Interviewer: How does a binder grip a surface where charged side chains, which are well solvated by water, lie among hydrophobic ones? That is the problem at this site on an acylphosphatase from Verrucomicrobiota, and the binder is a nanobody.

The target sequence is: MTAKNVLYSGRVQGVGFRYSTKRIASGFDVTGWIKNLPDGRVELLAQALEADELEAFLEDIQQSSLSSHIRQREVNAIAAQPNLRGFSILRD

The starting nanobody is: QVQLVESGGGSAQPGGSLRLSCAVSGSTLALIMLGWFRQAPGKQRELVARINVFSDHLNYADSVKGRFTISRDNGWNTVYLQSNSLKPEDSAVYYCNVKLGDEEDNEKYPYWGQGTQVTVSS

A model of the two together, with the target as the first chain:
Amino acid sequence: MTAKNVLYSGRVQGVGFRYSTKRIASGFDVTGWIKNLPDGRVELLAQALEADELEAFLEDIQQSSLSSHIRQREVNAIAAQPNLRGFSILRD
Amino acid sequence: QVQLVESGGGSAQPGGSLRLSCAVSGSTLALIMLGWFRQAPGKQRELVARINVFSDHLNYADSVKGRFTISRDNGWNTVYLQSNSLKPEDSAVYYCNVKLGDEEDNEKYPYWGQGTQVTVSS
């Protein structure tokens, strides 16, 4: 089980970023969540059993139409979150 | 009922080519992902290539990048794997795999073909 926290900066709120990320996630064996932050960033937590699956998911986001909205992303390895099921859009 | 019909496996010489096909039918659920996985004896099943239906983006295993090409027809009824520059290490059973379900739901259902053998002589 491998997990990452990703912070996206840019024109990432109000543009369907969270919705599109959730739809992309449905094609992978990933769990986690995505939410808007008060500072205008988007925070993603993503987990997968295998590191290659997690990286494929993150790459698909960067190769998607969302890429034009992303100015920066910050990727941090984190401890797996044991109670996550599915992939959800969280409300702030 | 979902049906996956694979074809195109067989034997090849090193440097040769094979084209695998998988016809998908019988689903009432949304198609989420189509792909190919493979498994050699004594090894875990591994991704070869897949297409995310929402993004239409292709993902390849590093070991096949530049040699294999995944594609699909316009109706998403058939997924193909063009396997070029084959090596003995590509020998495996190749499985067609699809995910079906609701794109906005956590309920996703994998379906697997019966597998087709690819053997590249050493």

Designer: It has to cover nonpolar surface while giving partners to any polar groups it buries. Every structure and every effect on binding here is a computational prediction, not an experimental measurement. Each mutant is compared with the parent, the best design up to that point. Numbering runs sequentially along each chain and follows no antibody scheme.

Interviewer: What happens with N52L and F54W, both in the nanobody's CDR2 loop?

Designer: The mutant is strongly disfavored by the calculation. In the parent, N52 hydrogen-bonds to the backbone of target I24, and F54 lies against target S20, R23 and I24 on a helix. The mutant has no reliable placement. Leucine cannot make that hydrogen bond and tryptophan may be too large, but the effects cannot be separated.

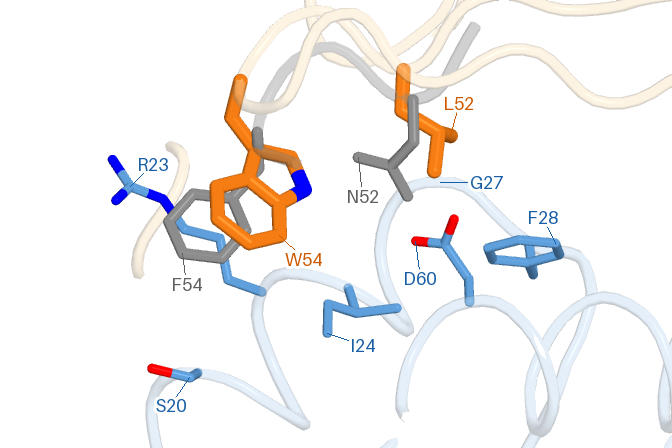
Binder mutations N52L and F54W near target S20, R23 and I24, with old side chains gray, new ones orange and target residues blue. Only one of the repeated predictions is pictured each time, with dashes for its possible hydrogen bonds; the discussion ignores those that don't recur across predictions.

Interviewer: And F54E, with E104D in CDR3?

Designer: The modelled interface deteriorates sharply, and the docking becomes uncertain. E104 only grazes target K22, so I suspect the greater cost is replacing the F54 ring with a charge beside hydrophobic target I24.

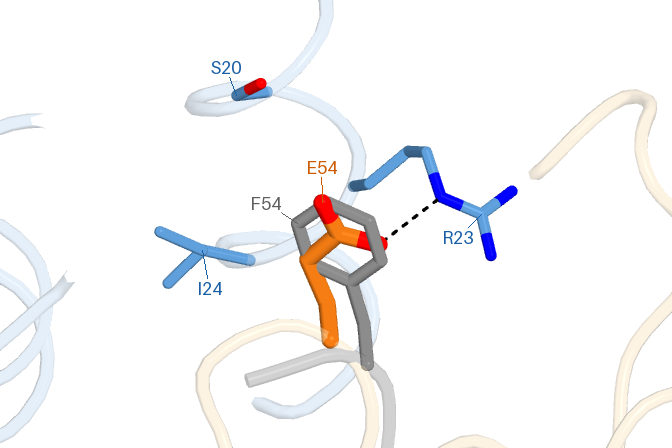
Binder mutation F54E beside target S20, R23 and I24.

Interviewer: What about A30E in CDR1 with H57L in CDR2?

Designer: The calculation strongly favors this mutant, which becomes the parent. A30 has no lasting contact, whereas E30 forms a salt bridge with target R23. L57 keeps the histidine's contacts with target D60 and Q63 and adds S64. Charge pairing and broader packing could both contribute, so neither mutation gets sole credit.

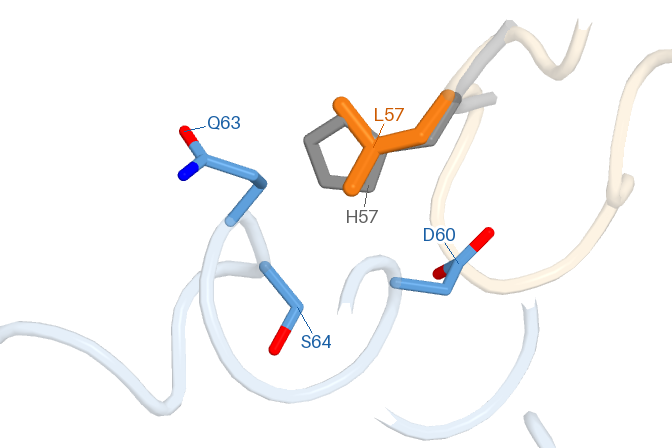
Binder mutation H57L beside target D60, Q63 and S64.

Interviewer: How does N59Y fare, in CDR2?

Designer: It is heavily disfavored. N59 just brushes target F28 and A56, and with tyrosine there is no dependable model of the complex. A light contact need not mean there is room for a ring.

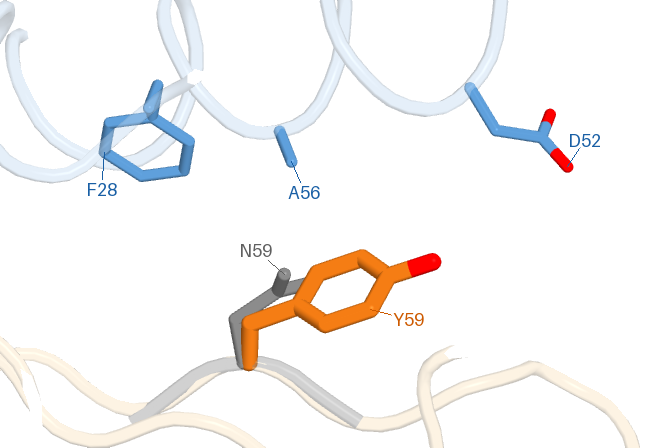
Binder mutation N59Y overlaid on the parent's pose, near target F28, D52 and A56.

Interviewer: What does R50K do in the same loop?

Designer: The modelled interface deteriorates greatly. R50 rests on target F28 and forms a salt bridge with target E53. Lysine keeps both interactions and adds a hydrogen bond to the backbone of target G27, so the contacts don't explain the loss. Arginine's flat guanidinium group may simply fit this spot better.

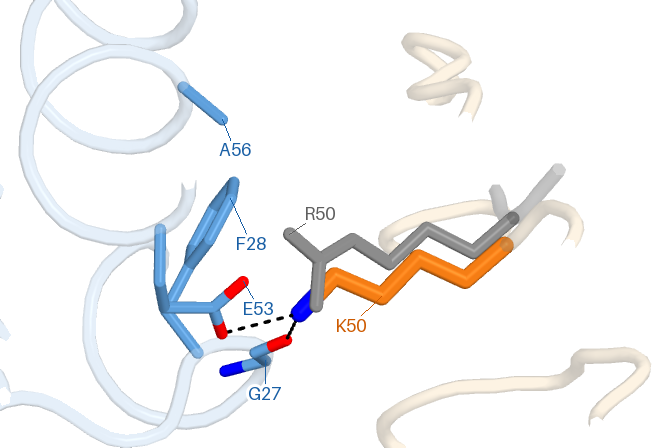
Binder mutation R50K among target G27, F28, E53 and A56.

Interviewer: And I32L, in CDR1?

Designer: The modelled interface improves, and the mutation is carried forward. Leucine touches target S26 just as isoleucine does, but binder M33 now meets target G27, and binder N52 meets target F28. The altered side-chain shape may let the neighboring residues settle closer.

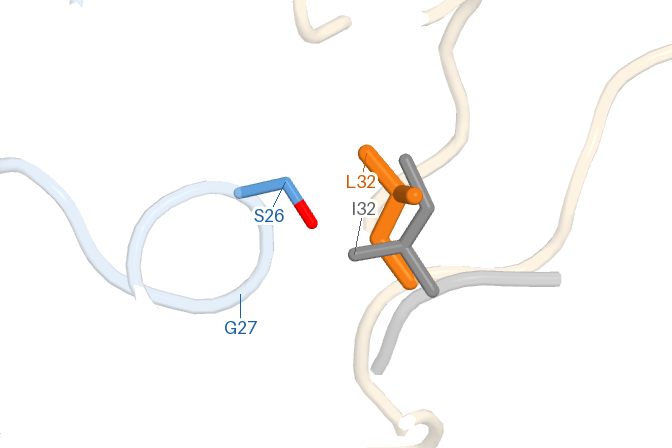
Binder mutation I32L beside target S26 and G27.

Interviewer: What follows from N59S together with N106V in CDR3?

Designer: That pair is strongly disfavored by the calculation. N106 sits against target G86 and hydrogen-bonds to the backbone of target F87, while valine holds no stable contact. S59 also loses a faint touch on target A56. Losing the CDR3 attachment looks more costly, though that is an inference.

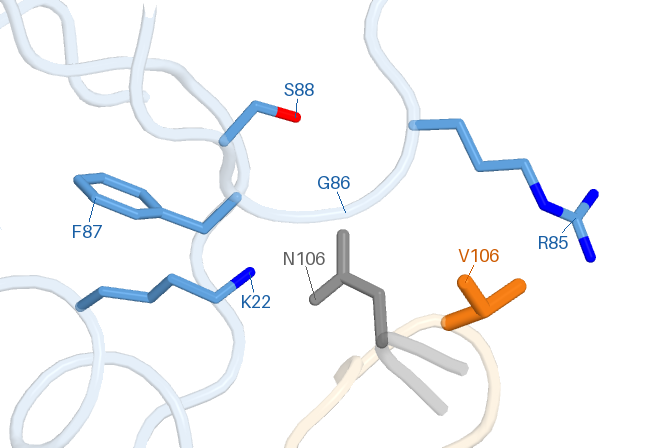
Binder mutation N106V near target K22, G86, F87 and S88.

Interviewer: Take S55Y in CDR2 with E103D in CDR3.

Designer: The calculation disfavors them by a wide margin. In the parent, S55 hydrogen-bonds to target D60 and E103 leans on target R23. The mutant cannot be positioned with confidence. Tyrosine may crowd the serine's site, and the shorter aspartate may not reach its partner.

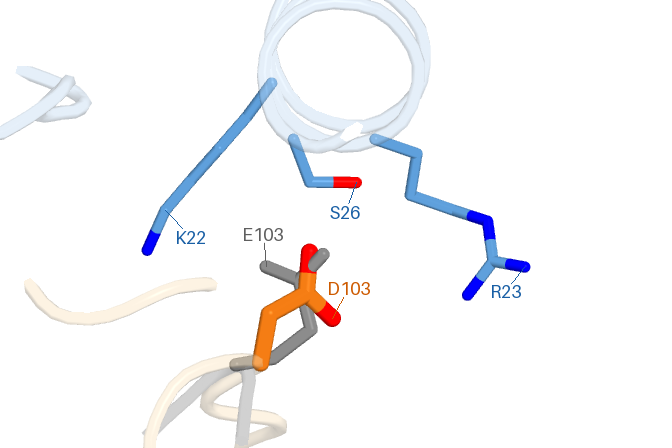
Binder mutation E103D near target K22, R23 and S26.

Interviewer: How about L32N in CDR1 with K99R in CDR3?

Designer: This mutant is favored by the calculation and becomes the parent. N32 still touches target S26. K99 contacts target G27 and forms a salt bridge with D29; arginine gives up that bridge and lies across target G27, F28 and D29.

Elsewhere, binder E103 gains a hydrogen bond to target Y19, and binder N106 packs against target F87, with a hydrogen bond between their backbones. Binder N52, N106 and K108 lose contacts with target F28, G86 and A25, respectively. The benefit may come from this wider rearrangement, and I cannot assign it to either mutation.

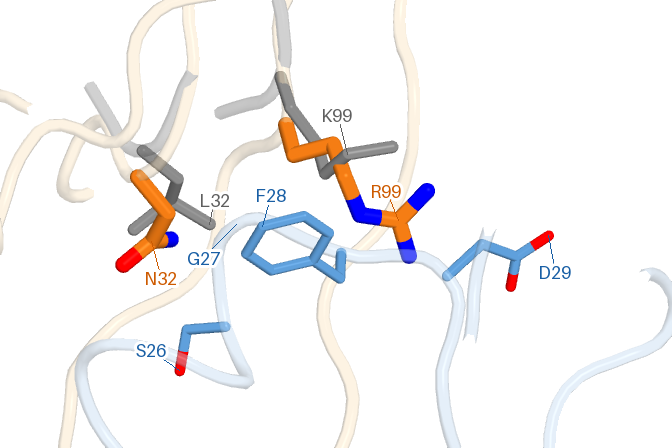
Binder mutations L32N and K99R beside target S26, G27, F28 and D29.

Interviewer: What does S55W do on its own?

Designer: The modelled interface deteriorates severely, leaving no trustworthy bound arrangement. Serine fits against target I24 while hydrogen-bonding to target D60. That space probably needs a small side chain, which would fit the mutant containing tyrosine too.

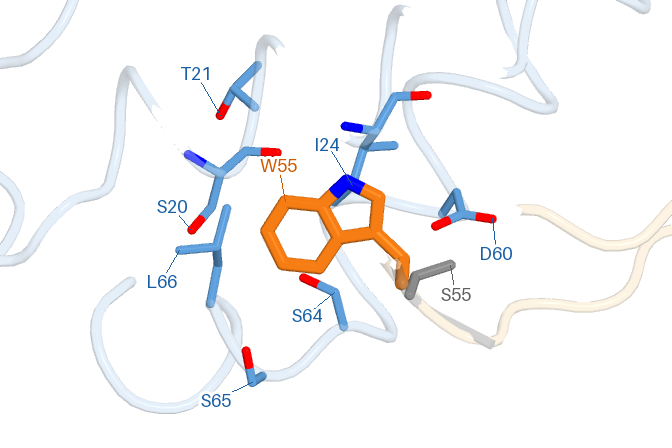
Binder mutation S55W overlaid on the parent's pose, near target S20, I24, D60 and S64.

Interviewer: And the CDR3 neighbors, N106L and E107I?

Designer: They are disfavored. In this parent, N106 hydrogen-bonds to target K22 and F87 and touches F87 and S88, while E107 rests against target R85. Neither replacement keeps a steady contact, and binder E103 loses target Y19 and R23, although binder N52 gains packing against target I24. This edge of the site seems to suit polar side chains.

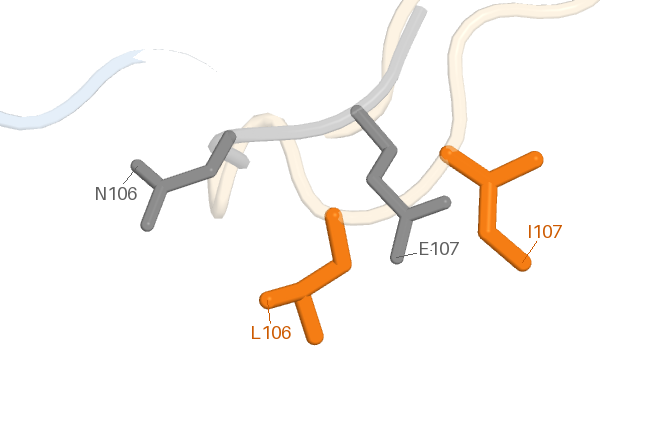
Binder mutations N106L and E107I, with the parent overlaid on the mutant's pose and no target residue close enough to draw.

Interviewer: What about S55R with L57I?

Designer: The calculation strongly disfavors the pair and finds no convincing pose. Arginine may overfill the serine's space by target I24 and D60, despite the acid's opposite charge. Isoleucine could also disturb the leucine's fit against target D60, Q63 and S64.

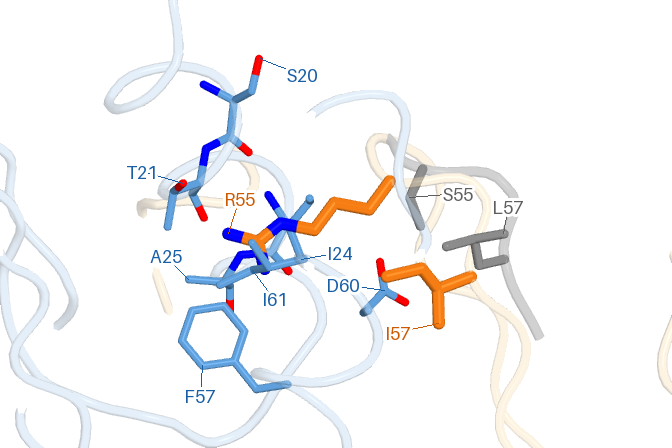
Binder mutations S55R and L57I overlaid on the parent's pose, near target I24, D60 and I61.

Interviewer: And R50Y with L57K?

Designer: There is a large deterioration in the modelled interface, and the mutant's placement is unresolved. Tyrosine cannot reproduce the R50 salt bridge with target E53, and lysine brings a charge where leucine packs against target D60, Q63 and S64. Either could be responsible.

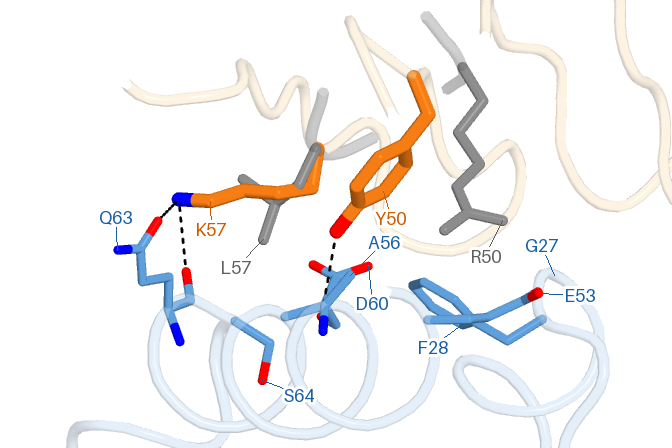
Binder mutations R50Y and L57K near target F28, E53, D60 and Q63.

Interviewer: How do N32S and N59I fare together?

Designer: They are heavily disfavored, with no reliable complex to inspect. Serine may give up some of the N32 contact with target S26, while isoleucine puts a branched hydrophobic group near target F28 and A56. The parent's modest contacts don't readily explain so large an effect.

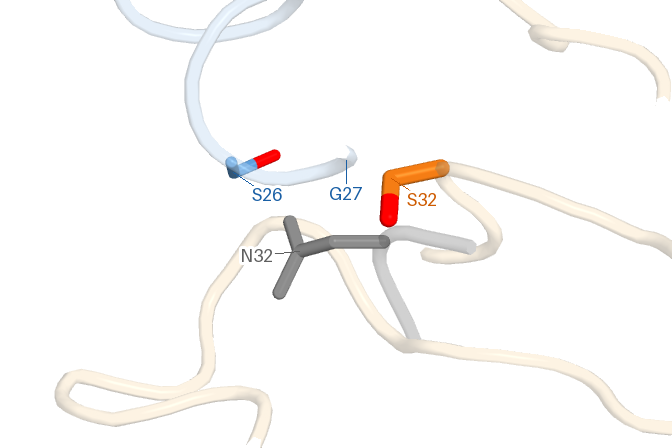
Binder mutation N32S beside target S26 and G27.

Interviewer: What happens with N52M and S55N?

Designer: The modelled interface deteriorates steeply, and no clear pose emerges. Both parent residues make hydrogen bonds, N52 to the backbone of target I24 and S55 to target D60. Methionine lacks the amide, and asparagine, though polar, may be too large to replace serine.

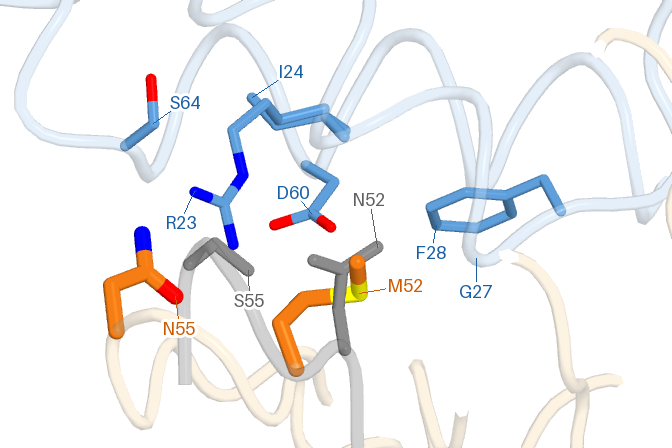
Binder mutations N52M and S55N near target I24, F28 and D60.

Interviewer: And F54R, with K108F in CDR3?

Designer: This mutant is strongly disfavored by the calculation. F54 now covers target Y19, S20, R23 and I24, and K108 touches target S26. The new geometry is uncertain, but arginine would put a positive charge near target R23. Every F54 replacement comes with a second mutation, so the case for phenylalanine is suggestive only.

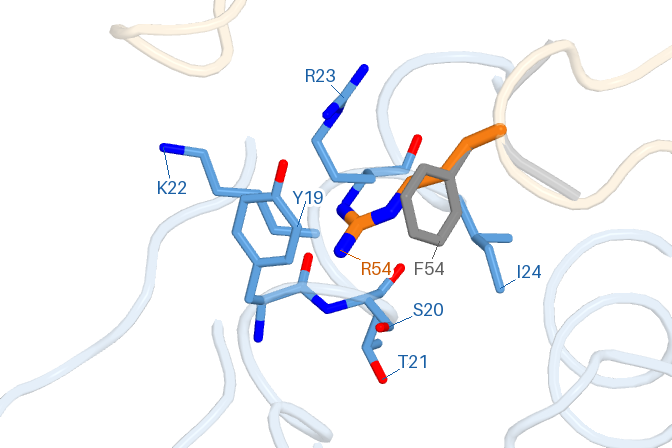
Binder mutation F54R overlaid on the parent's pose, near target Y19, S20, R23 and I24.

Interviewer: What does N59Q do?

Designer: It is disfavored. Glutamine skims target F28 and A56 just as asparagine does, so the contacts offer no explanation. With the tyrosine result, it suggests that extra size is unhelpful there, although the serine-containing mutant gives no support to going smaller.

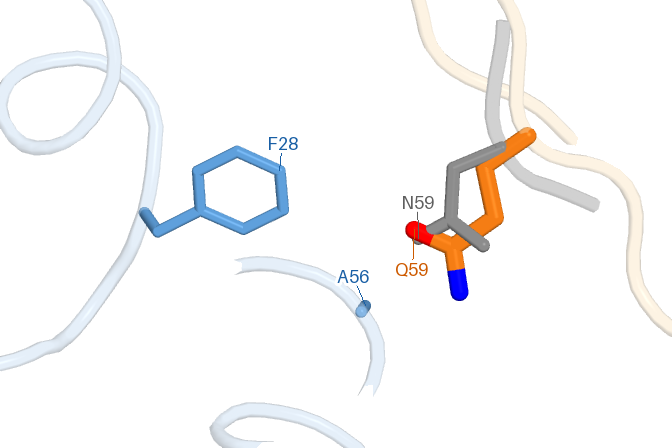
Binder mutation N59Q beside target F28 and A56.

Interviewer: And L57F?

Designer: The modelled interface deteriorates. The ring keeps target D60 and Q63, loses S64, and reaches target F28 and E59. Binder M33, N52 and K108 gain contacts too, but binder E103 loses its hydrogen bond to target Y19, and binder N106 loses its backbone pairing and packing with target F87. The larger ring may shift the nanobody at CDR3's expense.

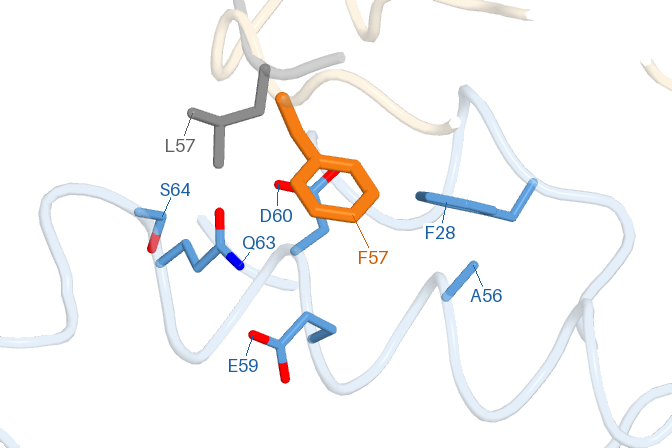
Binder mutation L57F among target F28, E59, D60, Q63 and S64.

Interviewer: Which design is best overall?

Designer: The one carrying A30E, I32N (by way of leucine), H57L and K99R. The calculation strongly favors it over the start, and its interface is predicted with confidence.

Its sequence is: QVQLVESGGGSAQPGGSLRLSCAVSGSTLELNMLGWFRQAPGKQRELVARINVFSDLLNYADSVKGRFTISRDNGWNTVYLQSNSLKPEDSAVYYCNVRLGDEEDNEKYPYWGQGTQVTVSS

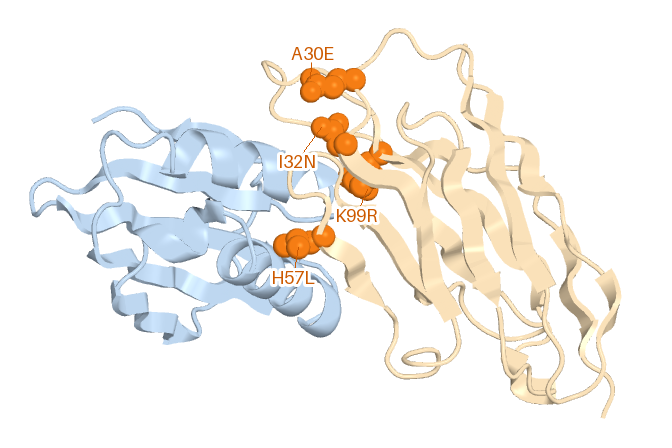
The final complex, with the target pale blue, the binder pale orange and side chains that differ from the start as orange spheres.

Interviewer: What does this target want from a binder?

Designer: The predictions favor a closely fitted CDR2. That means arginine at 50 for target F28 and E53, asparagine at 52 for the backbone of target I24, and probably phenylalanine at 54 against the same helix. They favor a small hydrogen-bonding serine at 55 for target D60, leucine at 57 by target Q63 and S64, and asparagine retained at 59.

Around that core, the best model has glutamates at 30 and 103 pairing with target R23, and arginine at 99 lying across target G27 to D29. Binder N32, M33 and K108 cover target S26 and G27, while polar N106 and E107 hold the target's stretch from R85 to S88.

The predictions argue against bulk at 55 and 59, lysine at 50, phenylalanine at 57, and a hydrophobic pair at 106 and 107. Keeping a charge or adding contacts is not enough in these models: they favor side chains that let CDR2 and CDR3 hold their partners at the same time.